# Fitting an antibody to a nucleotidyl transferase domain

How can an antibody cover a helical surface where oily side chains lie among charged and polar ones? It must shield the nonpolar patches without stranding polar groups that give up their water. Here the target is a polymerase nucleotidyl transferase domain-containing protein from Geobacteraceae, and the binder is an antibody Fv. All structures and outcomes are computed predictions, untested by experiment.

Target sequence: MVNNRDDIITFLQSHKDEMSQRFGVVSVGLFGSYARGEAREDSDIDIAIELRPEKKSLSNFIGIRRYLEQQFGPEFREFRGQFT

Starting binder: VH: QVQLVESGPGRVKPSQTLSLTCTVSGDSMTSSYYQWNWIRQPAGKELEWIGRIYVSGFKNYNPSLKSRVTISVDRSKNEFSLTLNSVTAADTAVYFCGRNQYEFTLKYWGQGTLVTVSS VL: AIQMTQSPSTLSASVGDRVTITCRASQDIEDSLAWYQQKPGKAPKLLIYDADTLESGVPTRFSGSGSGTEFTLTISSLQPDDFASYYCQQYRSLYTFGRGTKVEIK

The two are predicted to dock like this:
């Protein structure tokens, strides 16, 4: 695998301030096969995202999705809900 | 101002491993937002992106090359590197290293180094 | 992978001509497109990013337009320094370069 669990987590931690300022991200987490240690070379990267209540808007959800797609490339998958 | 300089052998034999280093000056390689890229160009042909690395260790590789590519960063030396396994004549090219500016646009480039794959 | 189709591959022009180069993306890339100039033996130089934003220090005779799938680089009045190859690059999903357009003296 090109990226392991720690590479992804470190990336998210180091970019959290930008995601908070631009999109209102309050928490971000890795889940799915990478979090379970079951990832393969063709596995998706699954990210769960929570925005601050006053930042919960369609434009901010679209914005953070675009941001992550550009950073992670084609393996990125959309938010799978929770943390509210 | 940021400067990038490629270094490595100018010739590699077929089936061997190509290894290049990009030495960075004018930047301490501490920003998590910068991407450190490798790009190549065969003589008279198109630019081909090879891959990128963030200082966090997160990497993306060109899908057509990813089975043979490794990119790594060494912040203590202010360097990042390219390893390309099992080379053939098709890997003969000028190799550039590059860094982004406006998120993903390649503002800073090295001058390039020619690597020839031949017996 | 997002494919970039760049045309023409070669363009002959005279100083003072208006030059137009086109890139077409295989899918919607919004405005995530850059244009580069490359002279023989040199690294590419960034001209335009976000489809239409001119990089600092680039002459105003260069302009970019387009969004979605179709993009244009225009040189309003070609100068001797502009004889070079030009590449587009998408950055919506990883990176893909166009095949380039060589602008030659007529």
């Amino acid at each position: 695998m090109v990226n392991n669990r720690d590479d992804i987590i470190t990336f998210l931690q180091s970019h959290k301030d930008e995601m908070s300022q631009r999109f209102g991200v309050v928490s971000v987490g890795l889940f799915g096969s990478y979090a379970r240690g079951e990832a393969r070379e063709d596995s998706d990267i699954d990210i769960a995202i929570e925005l601050r209540p006053e930042k919960k808007s369609l434009s901010n959800f679209i914005g953070i999705r675009r941001y992550l797609e550009q950073q992670f490339g084609p393996e990125f998958r959309e938010f799978r809900g929770q943390f509210t | 101002q940021v400067q990038l300089v490629e270094s490595g052998p100018g010739r590699v034999k077929p089936s061997q491993t190509l290894s290049l280093t990009c030495t960075v000056s004018g930047d301490s390689m501490t920003s998590s937002y910068y991407q450190w890229n490798w790009i190549r160009q065969p003589a008279g042909k198109e630019l081909e992106w090879i891959g990128r690395i963030y200082v966090s260790g997160f990497k993306n590789y060109n899908p057509s090359l990813k089975s043979r590519v490794t990119i790594s960063v060494d912040r203590s030396k202010n360097e990042f590197s390219l390893t390309l396994n099992s080379v053939t004549a098709a890997d003969t090219a000028v190799y550039f290293c590059g860094r982004n500016q406006y998120e993903f646009t390649l503002k800073y480039w090295g001058q390039g180094t020619l690597v020839t794959v031949s017996s | 992978a997002i494919q970039m189709t760049q045309s023409p591959s070669t363009l002959s022009a005279s100083v003072g001509d208006r030059v137009t180069i086109t890139c077409r993306a295989s899918q919607d890339i919004e405005d995530s497109l850059a244009w580069y100039q490359q002279k023989p033996g040199k690294a590419p130089k960034l001209l335009i990013y976000d489809a239409d934003t001119l990089e600092s220090g680039v002459p105003t005779r260069f302009s970019g337009s387009g969004s979605g799938t179709e993009f244009t680089l225009t040189i309003s009045s070609l100068q001797p320094d502009d004889f070079a190859s030009y590449y587009c690059q998408q950055y919506r999903s990883l990176y893909t370069f166009g095949r380039g357009t060589k602008v030659e003296i007529k």

Numbering runs sequentially along each chain. Each design is built on and compared with the working design, the best so far, which changes only where stated.

## Heavy-chain Y54F + light-chain R92F

Does heavy-chain Y54F + light-chain R92F reduce predicted binding? Yes, greatly. In CDR-H2, F54 still touches target F11 but lacks the hydroxyl that bonded to target Q71. In CDR-L3, F92 gives up a salt bridge to target E69 and only grazes the surface. Either replacement could be responsible.

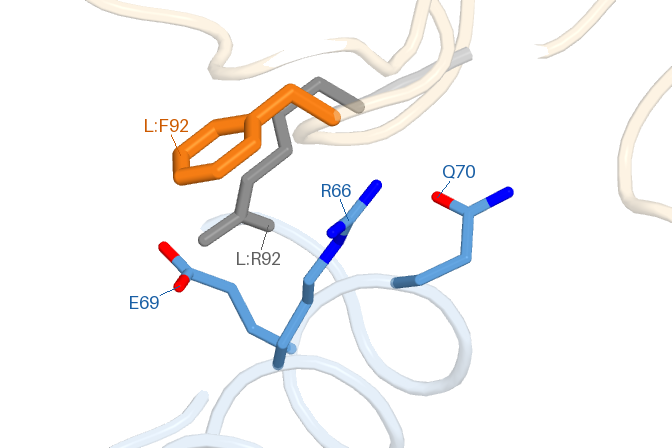
Light-chain R92F near target R66, E69 and Q70, with the old side chain gray, the new orange and the target blue. Each close-up shows one of several predicted models, with close polar atoms joined by dashes; the description keeps to bonds found in a majority of the models.

## Heavy-chain Y61L + light-chain S32R + R92N

With heavy-chain Y61L + light-chain S32R + R92N, would predicted binding strengthen? No, it would weaken. L61 keeps the contact with target V2, but N92 loses the bridge to target E69. In CDR-L1, R32 lies against target R66, where like charges may repel.

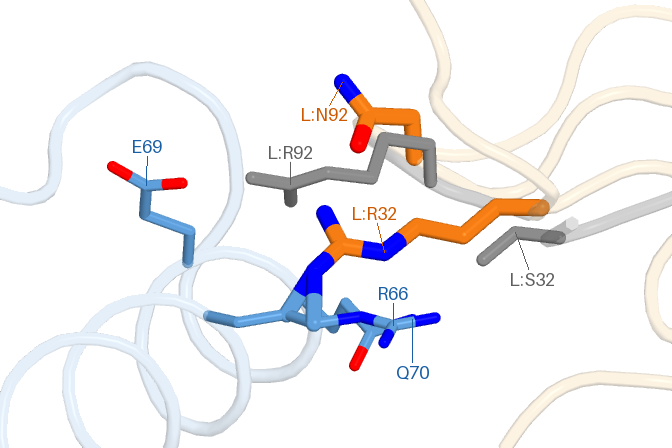
Light-chain S32R + R92N near target R66, E69 and Q70.

## Heavy-chain Y54H + S56N

After heavy-chain Y54H + S56N, how well is the binder expected to bind? Probably less well. H54 hydrogen-bonds to target H15 instead of Q71, while N56 adds a bond to target S14 and contact with F11. These additional contacts leave the decline unexplained.

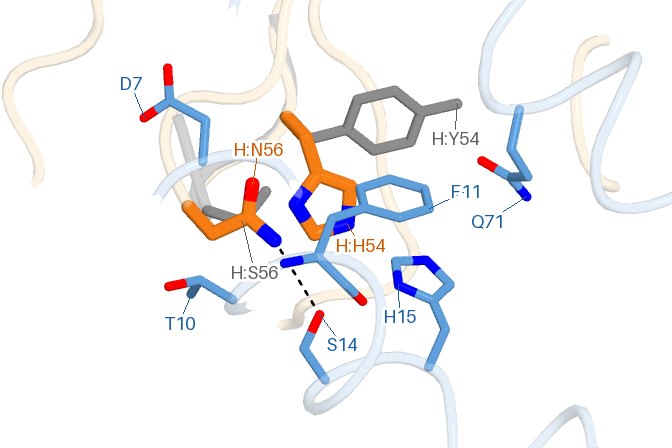
Heavy-chain Y54H + S56N near target F11, S14, H15 and Q71.

## Heavy-chain S32Q + light-chain L94K

Does heavy-chain S32Q + light-chain L94K reduce predicted binding? Yes, sharply. In CDR-H1, Q32 loses serine's hydrogen bond to the target S14 backbone. K94 abandons leucine's packing against target G73 and P74, a loop surface that probably suits a nonpolar side chain better.

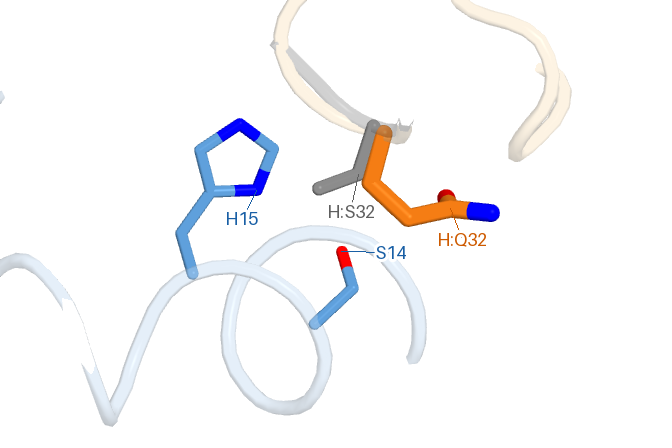
Heavy-chain S32Q beside target S14 and H15.

## Heavy-chain N60H + light-chain S93P

If the binder carried heavy-chain N60H + light-chain S93P, would modelled binding strengthen? No, it would weaken greatly. H60 bonds to the target backbone at Q71 as well as F72, and P93 gains contact with target G73. However, heavy-chain F58 loses target I8 and I45, suggesting that the fit shifts.

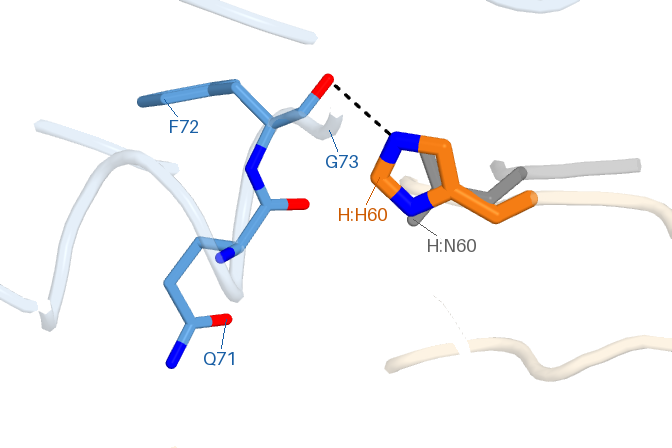
Heavy-chain N60H near target Q71, F72 and G73.

## Heavy-chain Y54N + F58S + light-chain S32N

How does the binder fare after heavy-chain Y54N + F58S + light-chain S32N? Predicted binding is far poorer, and no reliable pose emerges. F58 previously nestled among target N3, I8, F11, I45 and F72. Serine probably cannot fill that largely hydrophobic space, though the other replacements may contribute.

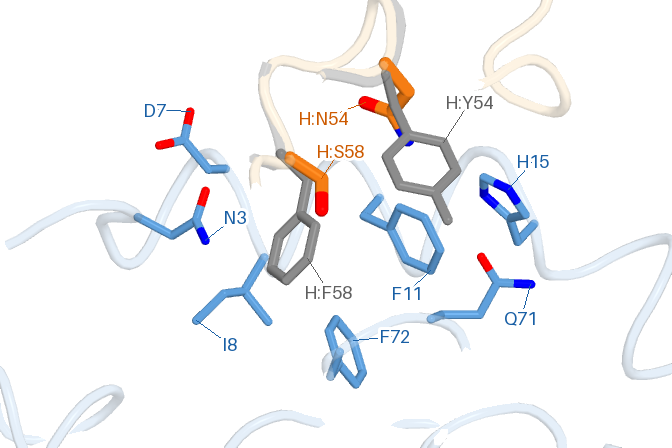
Heavy-chain Y54N + F58S, laid onto the earlier design's pose, near target I8, F11, Q71 and F72.

## Heavy-chain Y33F + light-chain R92T + L94Y

Does heavy-chain Y33F + light-chain R92T + L94Y reduce predicted binding? No, it holds. F33 preserves contact with target H15 and E18. T92 loses the bridge to target E69, while Y94 covers target F72 as well as G73 and P74. The wider aromatic contact may offset the loss.

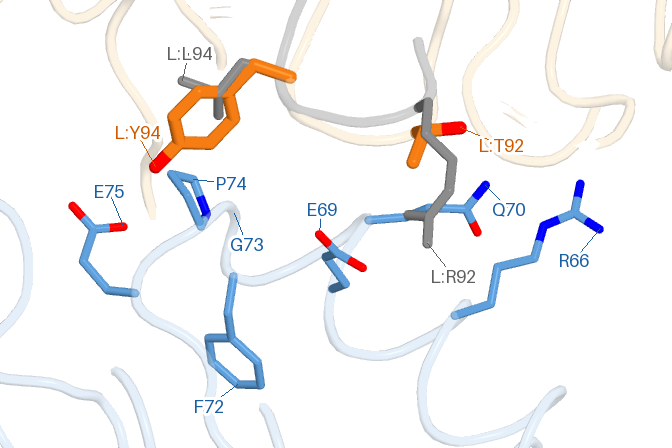
Light-chain R92T + L94Y near target E69, F72, G73 and P74.

## Heavy-chain E103R + F104Y

Would heavy-chain E103R + F104Y strengthen predicted binding? No, it would be much weaker, with the pose uncertain. In CDR-H3, E103 paired with target R22, and F104 rested on target Q70 and Q71. Reversing the charge plausibly turns attraction into repulsion, but the added hydroxyl's effect cannot be separated.

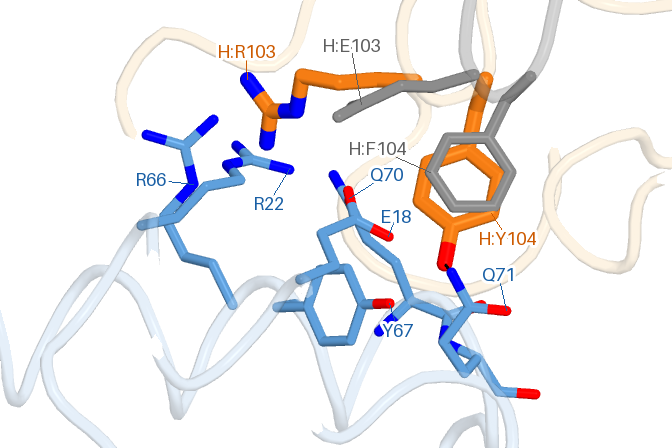
Heavy-chain E103R + F104Y near target R22, Q70 and Q71.

## Heavy-chain S32K + F58L

After heavy-chain S32K + F58L, how well is the binder expected to bind? Probably about as well as before. K32 keeps the bonds to target S14 and H15 and adds a salt bridge to target D17. L58 retains most of phenylalanine's contacts, suggesting that an aliphatic side chain can also serve here.

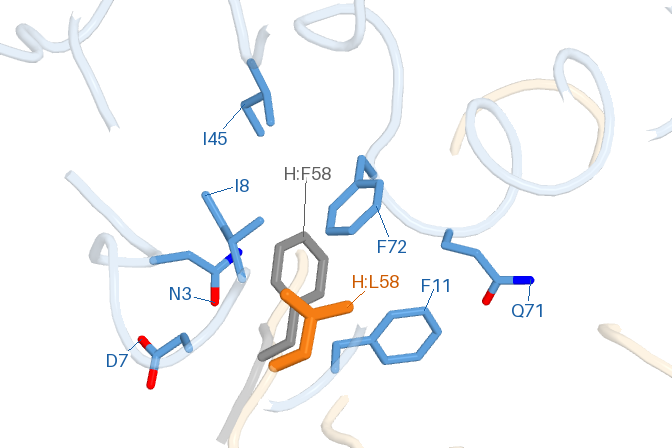
Heavy-chain F58L among target N3, I8, F11, I45 and F72.

## Heavy-chain Y33G + Q35M + light-chain S93L

Does heavy-chain Y33G + Q35M + light-chain S93L reduce predicted binding? No, it increases it, and this becomes the working design. G33 gives up tyrosine's packing on target H15 and E18, and position 35 has no persistent contact before or after. L93 covers target G73 and P74, which serine hardly reached. That nonpolar contact may help, although no replacement is tested alone.

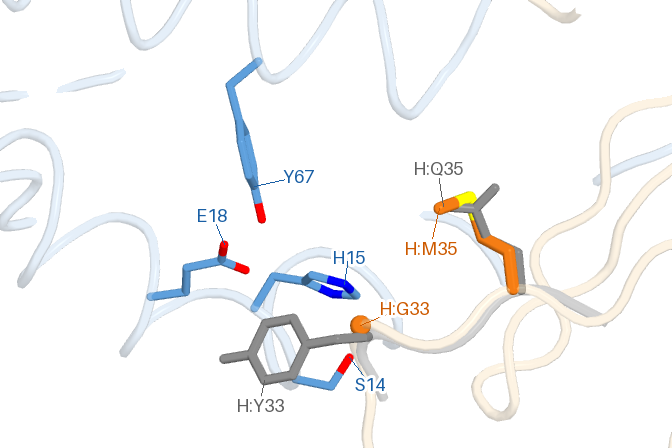
Heavy-chain Y33G + Q35M near target H15, E18 and Y67.

## Heavy-chain T105P + light-chain L94W

With heavy-chain T105P + light-chain L94W, would predicted binding strengthen? Yes, and both carry forward. Where leucine touched only target P74, W94 spans F72, G73 and P74 and bonds through its backbone to target Q70. Like threonine, P105 makes no lasting contact, but it may shape CDR-H3, whose Y102 now reaches target Y67.

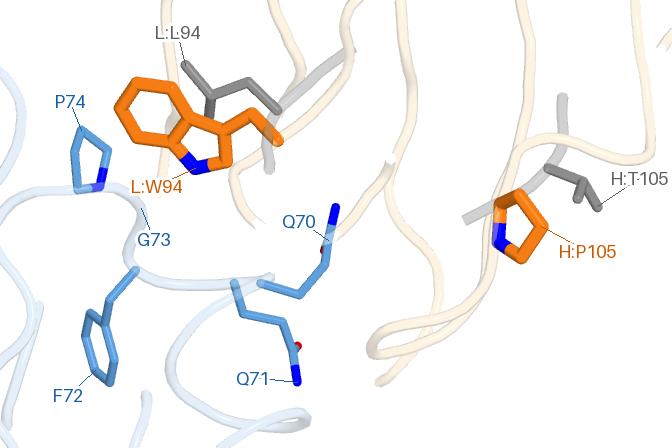
Heavy-chain T105P + light-chain L94W, with target Q70, F72, G73 and P74.

## Heavy-chain E103Y + light-chain R92N

After heavy-chain E103Y + light-chain R92N, how well is the binder expected to bind? Probably less well. Y103 loses the salt bridge to target R22, and N92 the one to target E69. New backbone bonding from N92 to target Q70 apparently cannot compensate.

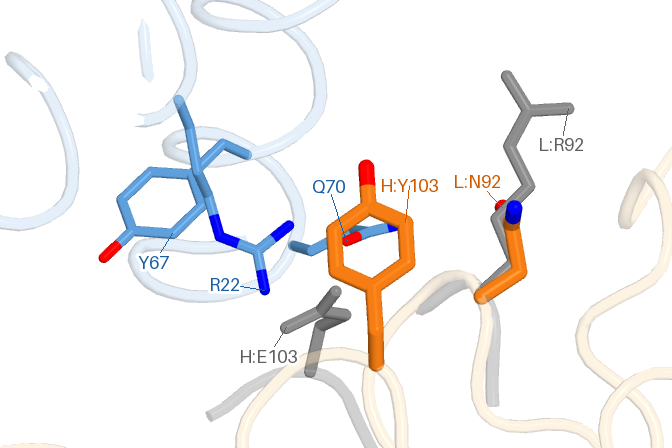
Heavy-chain E103Y + light-chain R92N near target R22, Y67 and Q70, with the old binder laid onto the new pose.

## Heavy-chain N60Q + light-chain R92K

Does heavy-chain N60Q + light-chain R92K reduce predicted binding? Yes, greatly. The longer Q60 adds contacts with target Q71. K92 stays near the positive target R65 but loses arginine's packing and salt bridge with E69, so preserving charge does not preserve the interaction.

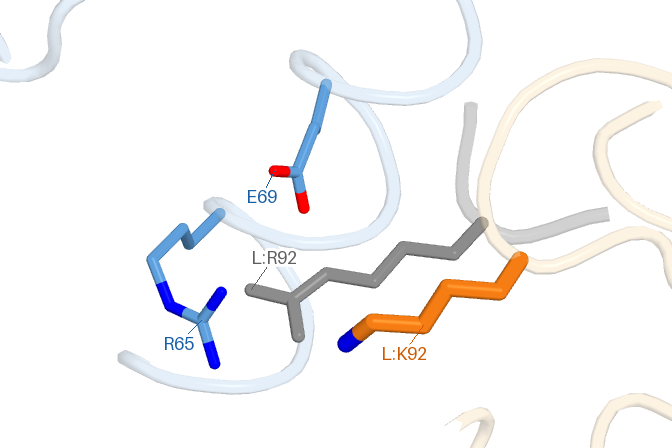
Light-chain R92K near target R65 and E69.

## Heavy-chain N60Q + light-chain D31Q + Y91K

Would heavy-chain N60Q + light-chain D31Q + Y91K strengthen predicted binding? No, it would weaken. Q60 again engages target Q71, and the K91 backbone bonds to target Q70. Neutral Q31, however, loses the bridge to target R66, and heavy-chain R52 loses its bond to the target Q70 backbone. These losses may outweigh the gains.

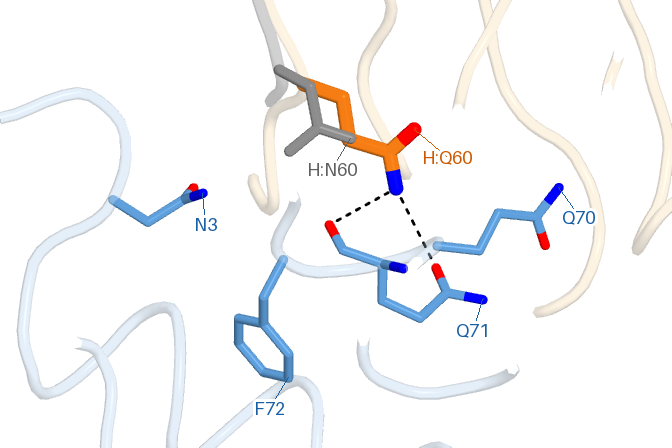
Heavy-chain N60Q near target Q70, Q71 and F72.

## Heavy-chain Y54V + light-chain L93I

After heavy-chain Y54V + light-chain L93I, how well is the binder expected to bind? Probably better, and both enter the working design. V54 keeps target F11 while giving up H15 and the bond to Q71, so that bond is dispensable here. I93 adds target P74 to leucine's contacts with E69 and G73, perhaps because its branching fits the loop better.

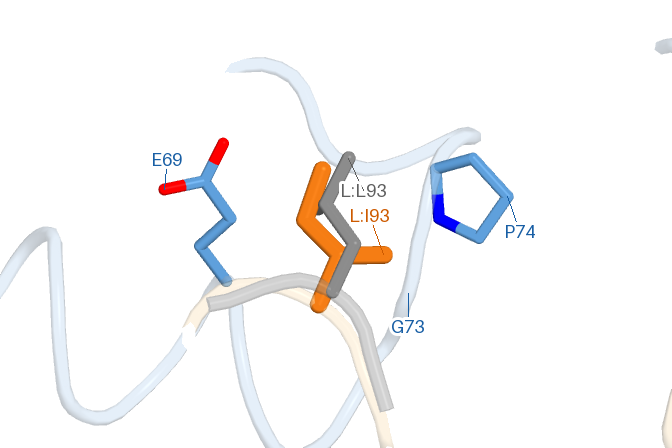
Light-chain L93I beside target E69, G73 and P74.

## Heavy-chain R52H + light-chain Y91H

Does heavy-chain R52H + light-chain Y91H reduce predicted binding? Yes, by a wide margin. R52 bonded to both the backbone and side chain of target Q70, which the shorter H52 scarcely reaches. The H91 backbone gains a bond to that residue, apparently too little to compensate.

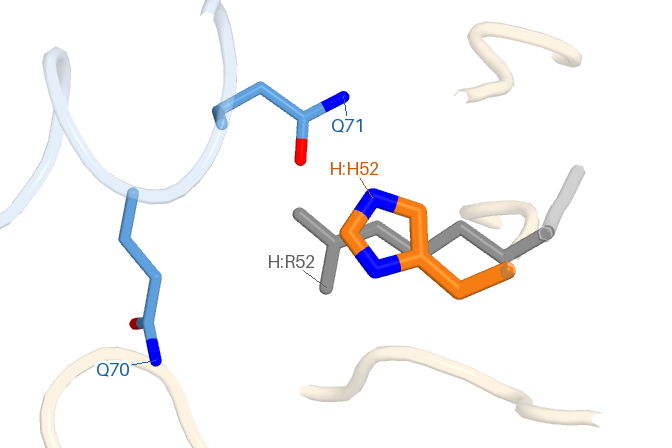
Heavy-chain R52H near target Q70 and Q71.

## The resulting binder

The best design carries heavy-chain Y33G + Q35M + Y54V + T105P and light-chain S93I + L94W. Its interface is confidently modelled, and it is predicted to bind far better than the starting antibody.

Final binder: VH: QVQLVESGPGRVKPSQTLSLTCTVSGDSMTSSGYMWNWIRQPAGKELEWIGRIVVSGFKNYNPSLKSRVTISVDRSKNEFSLTLNSVTAADTAVYFCGRNQYEFPLKYWGQGTLVTVSS VL: AIQMTQSPSTLSASVGDRVTITCRASQDIEDSLAWYQQKPGKAPKLLIYDADTLESGVPTRFSGSGSGTEFTLTISSLQPDDFASYYCQQYRIWYTFGRGTKVEIK

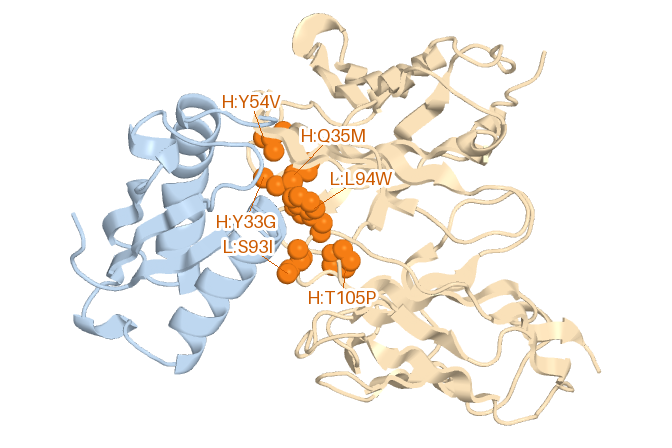
The whole final complex, with the target pale blue, the binder pale orange and side chains differing from the start as orange spheres.

## What this target wants

The predictions favor nonpolar cover for two patches. Around target F11 and F72, heavy-chain 58 suits phenylalanine or leucine, supported by V54 and M35. Over target F72, G73 and P74, they favor a branched hydrophobe at light-chain 93 and a large aromatic at 94.

Around these patches, they favor matched polar partners. Heavy-chain R52 reaches target Q70, N60 the target Q71 backbone, and S32 target S14 and H15. Acidic heavy-chain E103 meets target R22, while light-chain E30 and D31 meet target R66. Light-chain R92 pairs with target E69, although one design loses that bridge without a net cost.

The predictions discourage a small polar residue at heavy-chain 58, lysine at light-chain 94, positive charge facing target R22 or R66, shortening heavy-chain R52 and enlarging heavy-chain N60. Because every design combines replacements, these single-position preferences remain inferences.